A phenylalanine on the first helix of a thioredoxin from Myxococcota offers an aromatic face to an antibody Fv. Beside it lie a short, largely nonpolar helix and a strand rich in charged side chains. All structures and binding effects here are model predictions, and experiments might show something different.

Target sequence: MSIADQLFASPGLTVVDFTAAWCGPCRQLAPVLHEIEQAYAGRARVVEVDTDEEPALAQAFRVTAMPTVVLLRDGREVGRFVGARPKKFVVGVVERALAGDVAIASP

Starting Fv: VH: DVQLKQSGPGLVQPSQSLSITCTVSGFSLTSVDVHWVRQSPGKGLEWLGVIYSDGETNYNAAFISRLTISKDNSKSQVFFKMNSLQANDTGIYYCGRSQGPFGMEYWGQGTSVTVSS VL: DIQMTQTTSSLSASLGDRVTISCRASQDVSKLLNWYQQKPDGTVKLLIYYASRLASGVPSRFSGSGSGTDYSLTISNLEQEDIATYFCQQTWSDQLTFGGGTKLEIK

Co-folded model of the target and the binder:
């Protein structure tokens, strides 16, 4: 299953981490997203996208800074944030996305 | 359900401005991007520009000096204004919504624009 | 700008035929390629996104394929309602461009 299929064809909530190996803040965010993946197993998926390996996907989602996290519900973007964020912030974003709240879109 | 309805005049004199309002329903302008496209006999389909969910814009480089796209999220309206129209700007102008890489899933009905002296 | 070329501007086919419409990009667009259908009354509908993924509500007799610079749309078992002009579009560049269109007629 390709990365694109994981993003566009997966049902439910997908948390997409657009990242790069050279990105310091991405390393700070990764353990937070790992915790999210475990806490929300069965309710949300976490997919890591390396922007150097997947430039077309990064362009398609207008990724201009690292990290950028995009939330997809049934393959459609419902929110995003940029930069390393504390777990409390990320949990809040995930919970609003699971509840179907369309007001979670912010840069 | 999801609709994009376009308004604006169909006949424009040379060197005048074209204004089209795209009024949307069934979704929030803060969750989608809105593109503008025209179709003319000489050039087929041309992408003119986009206003993103966050209000940023990107324009076709050939039109950037005379095109402005803006929106009012609370009124569910997107505004298209193009200045200095000439005869080769005659065509049908469309607004359409997209989300991410999905293309323009929903299109307005089109506004037929004729530029004549 | 990325030039999109549909070398066949007009195509005649019979009901029930399998038809293929080609689209070539002047550079690699990494599957960020859409197909649109424009009916004779001027209404436009998205058929295919990301080169091969069917848009919502599109009949399964439509399919898309390709990668790099070469893409195609296939209609199996042609029906009367498929009389239309078909356009490809790349979204790899932030300067979006369309192909010139292929008009499909019934003979």
């Amino acid at each position: 299953m390709s990365i694109a299929d994981q993003l566009f064809a997966s049902p439910g909530l997908t948390v997409v981490d657009f990242t790069a190996a050279w990105c310091g803040p991405c390393r700070q965010l990764a353990p937070v997203l790992h915790e999210i993946e475990q806490a929300y197993a069965g309710r949300a998926r976490v997919v890591e996208v390396d922007t150097d390996e997947e430039p077309a996907l990064a362009q398609a989602f207008r990724v201009t800074a690292m990290p950028t996290v995009v939330l997809l519900r049934d393959g459609r973007e419902v929110g995003r944030f940029v930069g390393a964020r504390p777990k409390k912030f990320v949990v809040g974003v995930v919970e609003r996305a699971l509840a179907g709240d369309v007001a979670i879109a912010s840069p | 359900d999801v609709q994009l309805k376009q308004s604006g005049p169909g006949l424009v004199q040379p060197s005048q401005s074209l204004s089209i309002t795209c009024t949307v329903s069934g979704f929030s302008l803060t969750s989608v991007d809105v593109h503008w496209v025209r179709q003319s006999p000489g050039k087929g389909l041309e992408w003119l520009g986009v206003i993103y969910s966050d209000g940023e814009t990107n324009y076709n480089a050939a039109f950037i000096s005379r095109l402005t796209i803006s929106k009012d999220n609370s009124k569910s309206q997107v505004f298209f204004k193009m200045n200095s129209l000439q005869a080769n700007d005659t065509g049908i102008y469309y607004c359409g919504r997209s989300q991410g890489p999905f293309g323009m899933e929903y299109w307005g009905q089109g506004t037929s624009v004729t530029v004549s002296s | 700008d990325i030039q999109m070329t549909q070398t066949t501007s007009s195509l005649s086919a019979s009901l029930g035929d399998r038809v293929t419409i080609s689209c070539r990009a002047s550079q690699d667009v990494s599957k960020l390629l859409n197909w649109y259908q424009q009916k004779p009354d001027g209404t436009v509908k998205l058929l295919i996104y990301y080169a091969s993924r069917l848009a919502s509500g599109v009949p399964s007799r439509f399919s898309g394929s390709g990668s790099g610079t070469d893409y195609s749309l296939t209609i199996s078992n042609l029906e009367q309602e498929d009389i239309a002009t078909y356009f490809c579009q790349q979204t790899w560049s932030d300067q979006l461009t369309f192909g010139g269109g292929t008009k499909l007629e019934i003979k």

Numbering runs sequentially along each chain, rather than by an antibody convention. Binder residues are marked HC (heavy chain) or LC (light chain), and unmarked residues belong to the target.

At the start, HC Pro101 in CDR-H3 rests against that phenylalanine, Phe8, and against Ala60 and Phe61. LC Tyr50 and LC Arg53 also meet Phe8, while LC Leu32 covers Ala56 and Ala60. Salt bridges join HC Asp54 to Arg62, HC Glu105 to Arg76, and LC Arg53 to Asp5.

The first design makes HC G100L in CDR-H3 and is expected to be a much stronger binder. The glycine only grazes Ala60, whereas the leucine lies against Phe61 and Glu77 and forms a backbone-to-backbone hydrogen bond with Glu77. HC Gln99 also settles against Arg76 and LC Trp92 against Gln59, although HC Pro101 leaves Ala60. Leucine probably both covers nonpolar surface and steadies the loop beside the target's strand. This becomes the best design so far.

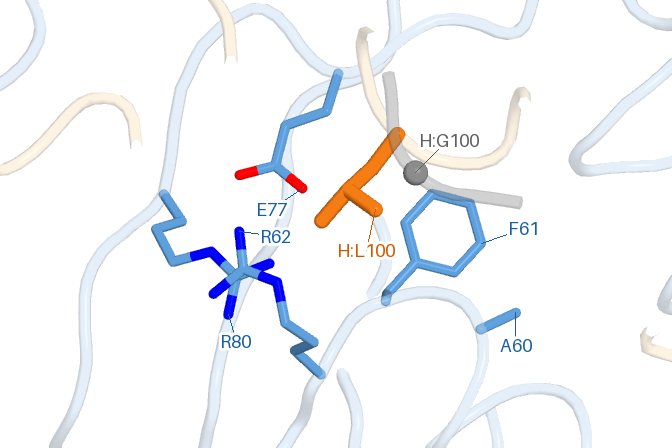
HC G100L near Ala60, Phe61 and Glu77, with the old residue in gray, the new in orange and target residues in blue. Each close-up shows one of several predicted models, with close polar atoms joined by dashes; the text follows the consensus of the predictions, so the two can differ.

Pairing HC Q99L with HC G103R in the same loop is computed to be strongly unfavorable, and neither is kept. HC Gln99 lies along Arg76 and hydrogen-bonds to it and to the Glu77 backbone, bonds that a leucine side chain cannot make. HC Gly103 has no lasting target contact. The variant cannot be placed reliably, and this design alone cannot apportion the blame.

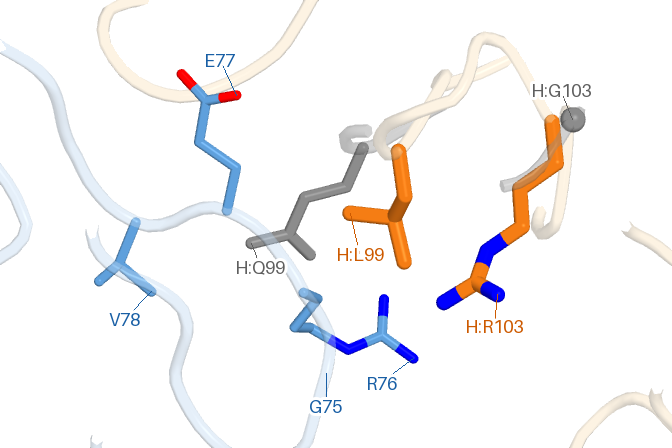
HC Q99L and HC G103R near Arg76 and Glu77, laid onto the earlier design's pose.

On its own, HC Q99L also ranks far lower than the best design so far and is dropped. Again no dependable binding mode emerges, so this edit suffices for a large predicted loss. Leucine is about the size of glutamine, which points to the missing amide as the likely cause.

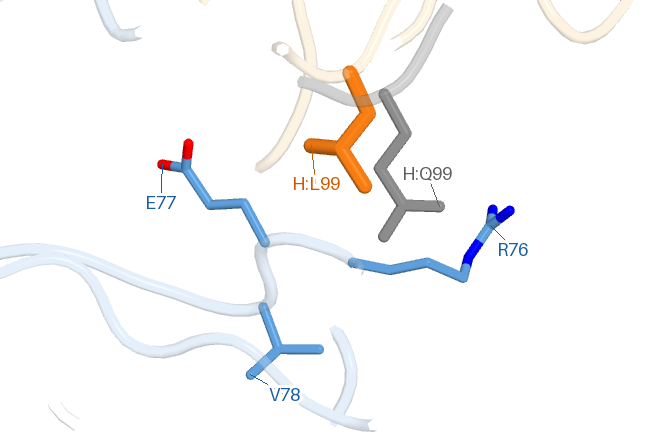
HC Q99L beside Arg76, Glu77 and Val78.

The combination of HC Y52W in CDR-H2 and HC M104I in CDR-H3 is predicted to be helpful. Tryptophan lies against Arg62 as tyrosine did, perhaps giving the flat guanidinium group a broader ring to rest on. Neither residue at HC 104 holds a target contact. Elsewhere, LC Ser56 gains a hydrogen bond to Arg76 while HC Gln99 loses its own, and HC Leu100 gives up its packing against Glu77. The credit cannot be divided, and both edits enter the best design so far.

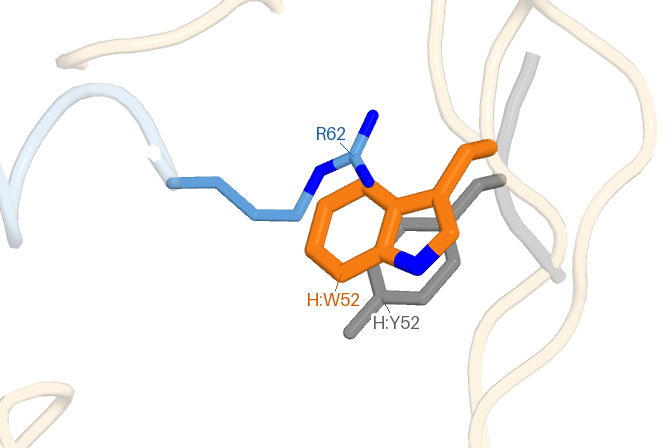
HC Y52W beside Arg62.

With LC S30D in CDR-L1 and LC Y49R in the framework, the Fv is expected to be a much weaker binder, so both are discarded. The original serine just brushes Ala56, and the tyrosine just brushes Phe8. Charges may be ill suited to these nonpolar neighbors, but the variant's placement is too uncertain to tell, and either edit could be responsible.

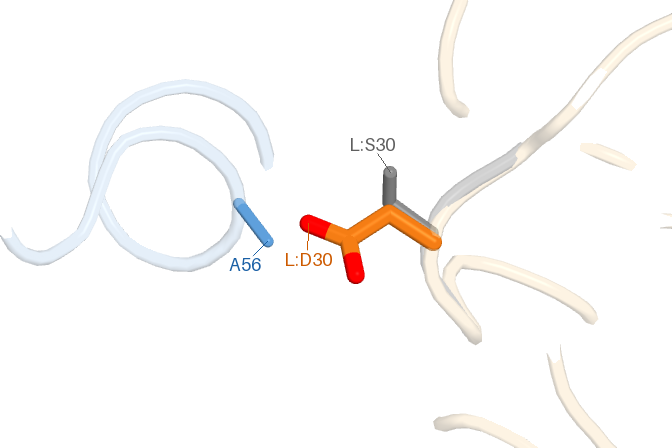
LC S30D near Ala56, laid onto the earlier design's pose.

HC G103I is predicted to be very harmful and is not retained. The glycine makes no steady contact with the target, yet with isoleucine the complex has no convincing arrangement. Lost contacts cannot explain this. CDR-H3 may need glycine's small size or backbone freedom here, an idea also consistent with the earlier arginine variant.

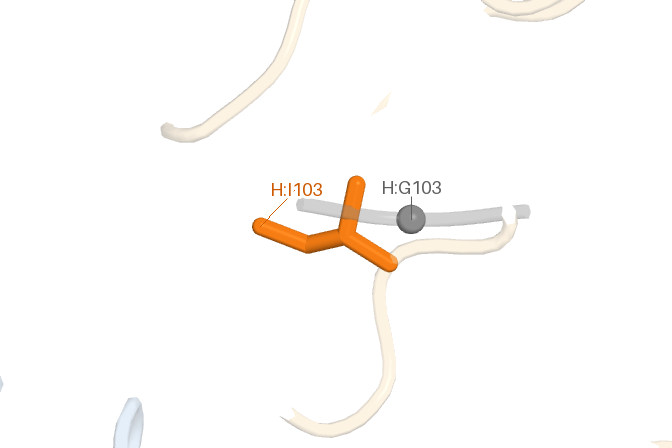
HC G103I laid onto the earlier design's pose, with no target residue close enough to be drawn.

Next comes HC D33N in CDR-H1, which is computed to be favorable and joins the best design so far. Neither aspartate nor asparagine keeps a contact with the target, so the contacts leave the gain unexplained. The edit removes a negative charge while preserving shape, which might ease the local environment of the binder's loops.

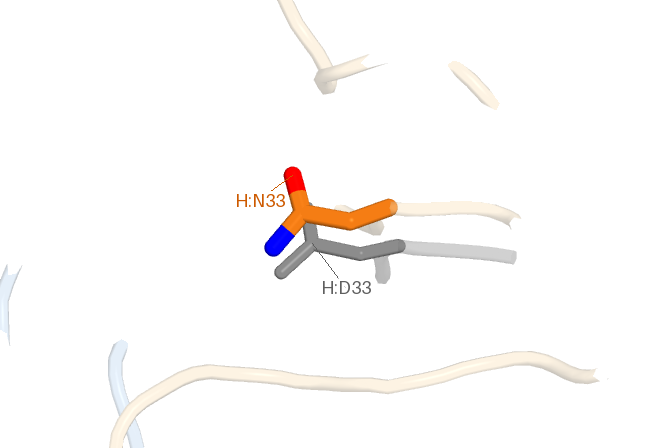
HC D33N, with no target residue close enough to be drawn.

A design with HC P101G ranks far lower and is set aside. Proline's ring sits against Phe8 and Phe61. Glycine loses that packing, and although it forms a backbone hydrogen bond with Ala60, the Fv shifts. HC Leu100 loses its bond to Glu77, HC Ser31 leaves Val102, and LC Leu32 leaves Ala60. Proline seems to supply both a nonpolar surface and the rigidity that positions its neighbors.

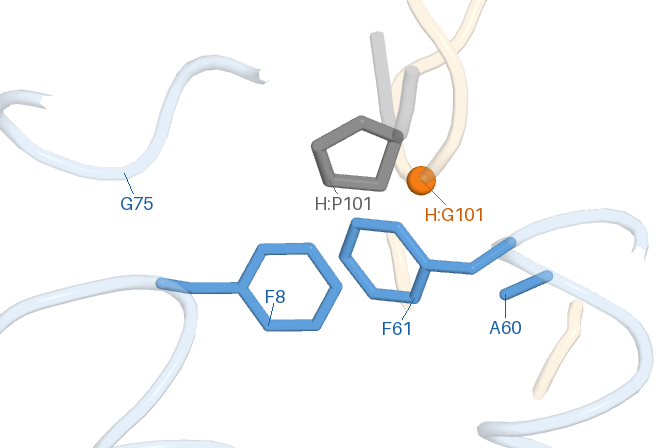
HC P101G near Phe8, Ala60 and Phe61.

For HC Q99E, the computed effect is strongly unfavorable, and the glutamine stays. Glutamate still lies along Arg76 and now forms a salt bridge with it, while LC Trp92 picks up Pro55. The hydrogen bond to the Glu77 backbone, however, disappears. Neither glutamate nor leucine has a side-chain hydrogen bond donor, so both results suggest that the amide matters, and that a salt bridge is a poor substitute.

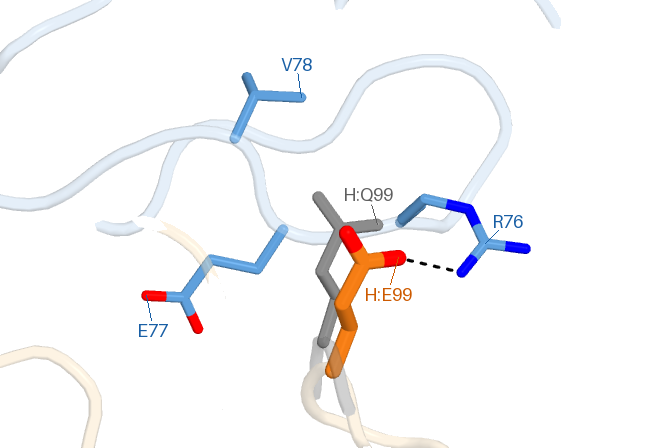
HC Q99E beside Arg76, Glu77 and Val78.

Together, HC L100V and LC R53W in CDR-L2 are expected to give a much weaker binder, and neither is carried forward. Valine preserves the Phe61 contact and the backbone bond to Glu77. Tryptophan spreads over Asp5, Phe8 and Ala9, and LC Tyr49 closes on Phe8, but arginine's salt bridge to Asp5 is gone. The lost charge pair is a plausible cause, as is valine's shorter reach, and the design does not separate them.

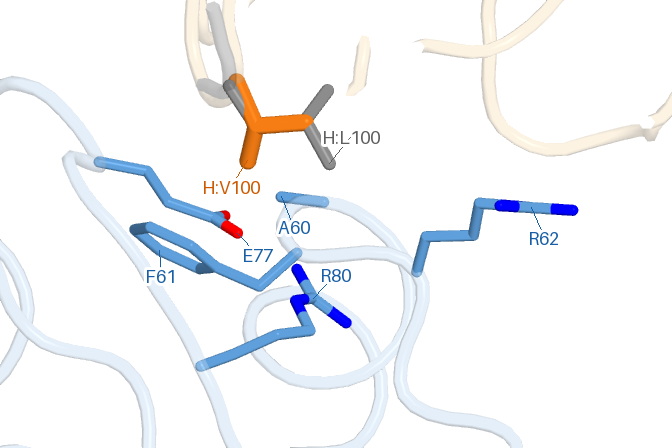
HC L100V near Ala60, Phe61 and Glu77.

HC P101Y is predicted to be highly harmful and is dropped. An aromatic ring might seem a natural partner for Phe8 and Phe61, but the variant finds no trustworthy position on the target. Tyrosine is probably too large for proline's place, and like glycine it releases the backbone constraint.

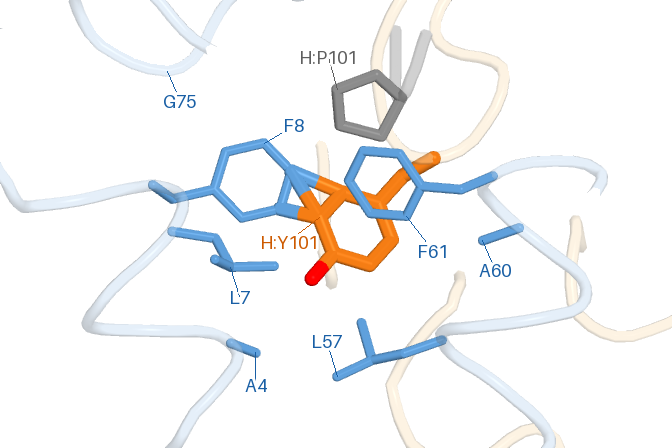
HC P101Y near Phe8, Leu57, Ala60 and Phe61.

The CDR-L1 edit LC L32W ranks far below the best design so far, which stands. Leucine covers Ala56, Gln59 and Ala60. Tryptophan keeps Ala60 but trades the others for Phe8 and Leu57. HC Phe102 gains Gly75, LC Tyr49 gains Phe8 and LC Tyr50 gains Ala4, and HC Arg97 moves away from the like-charged Arg76. These apparent benefits do not account for the result. Leucine may simply fit this shallow helical face better.

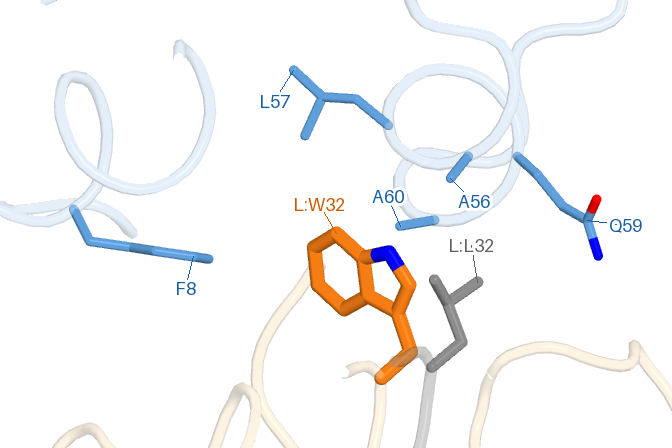
LC L32W near Phe8, Ala56, Leu57, Gln59 and Ala60.

Combining HC T30I in CDR-H1 with HC P101H is computed to be very unfavorable, and both are left behind. The threonine only skims Ile104, while the proline engages Phe8 and Phe61. With no reliable model of the complex, it is unclear whether isoleucine could improve that marginal contact.

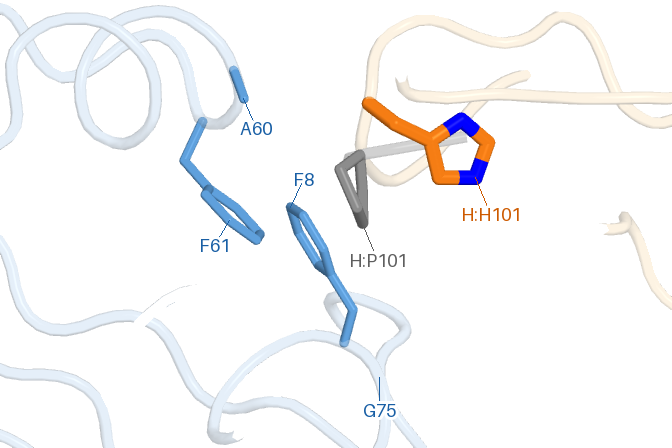
HC P101H near Phe8, Ala60 and Phe61, laid onto the earlier design's pose.

HC D54Y in CDR-H2 with LC T91V in CDR-L3 is predicted to be harmless, ranking about level with the best design so far, and is not adopted. Tyrosine gives up the aspartate's salt bridge to Arg62 and rests against Arg80. Arg62 instead pairs with LC Asp94 and hydrogen-bonds to the backbones of LC Trp92 and LC Val91, where threonine had no steady contact. HC Arg97 also draws away from Arg76. The new partners of Arg62 may compensate for the one it loses.

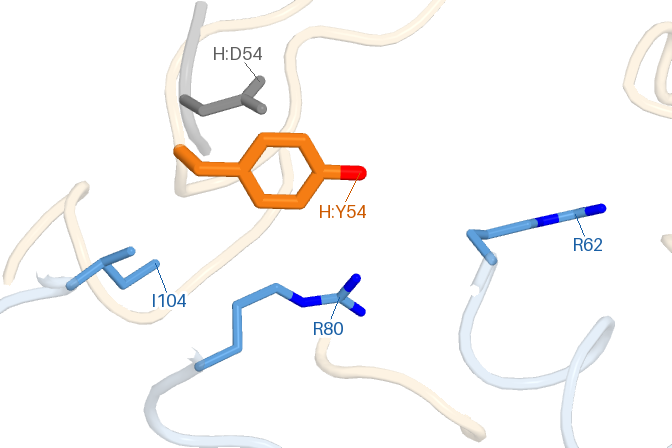
HC D54Y near Arg62, Arg80 and Ile104.

Made alone, HC P101H is expected to yield a far weaker binder and is discarded. The proline's fit against Phe8 and Phe61 gives way to an ill-defined complex, so the large loss does not require HC T30I. Histidine is bulkier and more polar than proline, and it lacks the same grip on the backbone.

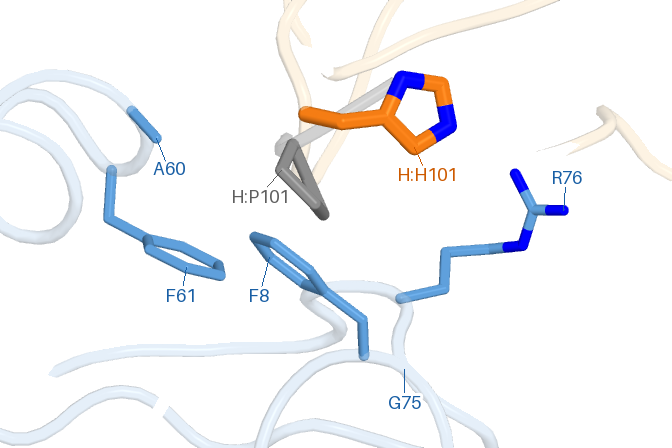
HC P101H near Phe8, Phe61 and Arg76, laid onto the earlier design's pose.

With HC P101M the design ranks far lower, and proline remains. Methionine is nonpolar and flexible, yet no credible binding mode results. Hydrophobicity alone thus seems insufficient against Phe8 and Phe61. What every replacement lacks is proline's compact, backbone-locking ring.

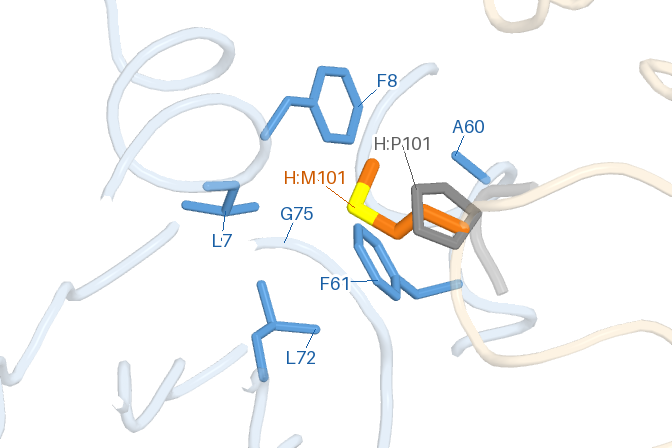
HC P101M near Leu7, Phe8 and Phe61, laid onto the earlier design's pose.

In CDR-L2, LC Y50N is predicted to be very harmful and is not kept. The tyrosine lies across Phe8 and Leu57, and with asparagine the Fv can no longer be positioned with confidence. A short polar side chain presumably covers this nonpolar patch poorly.

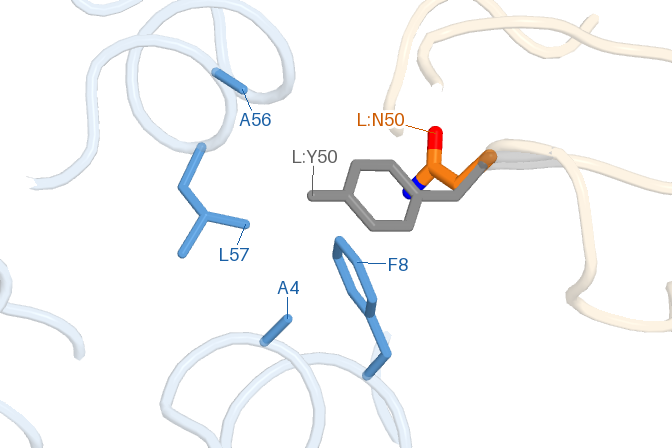
LC Y50N near Phe8 and Leu57, laid onto the earlier design's pose.

LC Y50V is computed to be strongly unfavorable and is likewise set aside. Valine still touches Phe8 but loses Leu57. Since small polar and small nonpolar replacements both rank far lower, the position appears to need the reach and broad face of tyrosine's ring.

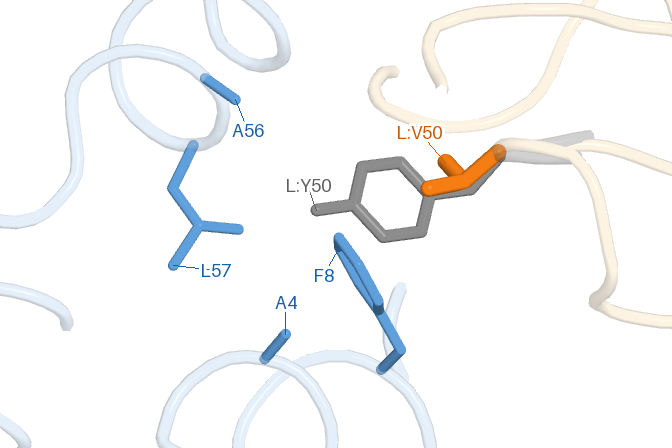
LC Y50V near Phe8 and Leu57.

The best design overall carries HC D33N, Y52W, G100L and M104I, with the light chain unchanged. It is expected to be a much stronger binder than the starting Fv, and its interface is modelled with confidence.

Final Fv: VH: DVQLKQSGPGLVQPSQSLSITCTVSGFSLTSVNVHWVRQSPGKGLEWLGVIWSDGETNYNAAFISRLTISKDNSKSQVFFKMNSLQANDTGIYYCGRSQLPFGIEYWGQGTSVTVSS VL: DIQMTQTTSSLSASLGDRVTISCRASQDVSKLLNWYQQKPDGTVKLLIYYASRLASGVPSRFSGSGSGTDYSLTISNLEQEDIATYFCQQTWSDQLTFGGGTKLEIK

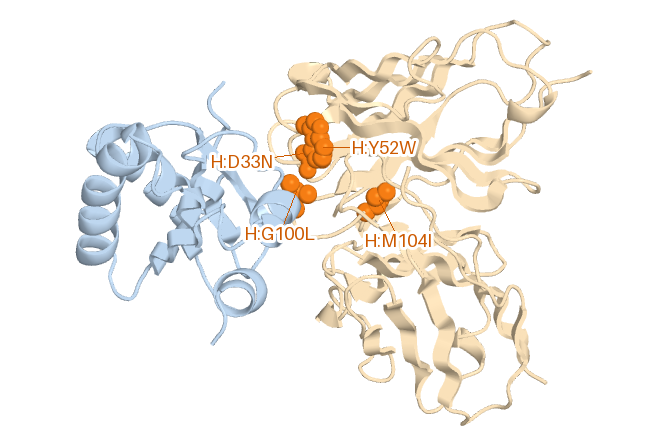
The whole final complex, with the target in pale blue, the binder in pale orange and side chains that differ from the start as orange spheres.

The predictions favor a binder that covers the nonpolar surface around Phe8 and Phe61 with well-matched shapes: a rigid proline at HC 101, leucine at HC 100, tyrosine at LC 50, and leucine rather than tryptophan at LC 32. Along the strand, they favor hydrogen bonds to the Glu77 backbone from the HC Gln99 amide and the HC Leu100 backbone. Glycine at HC 103 and asparagine at HC 33 are preferred despite making no steady contact.

Around this core, the best design meets Arg76 with HC Phe102 and HC Glu105, Asp5 with LC Arg53, Gln59 with LC Trp92, and Arg62 with HC Trp52 and HC Asp54, though Arg62 seems able to change partners. The predictions argue against replacing HC Pro101, removing the HC Gln99 amide, adding bulk at HC 103 or LC 32, and shrinking LC Tyr50, even when the edit brings a new contact.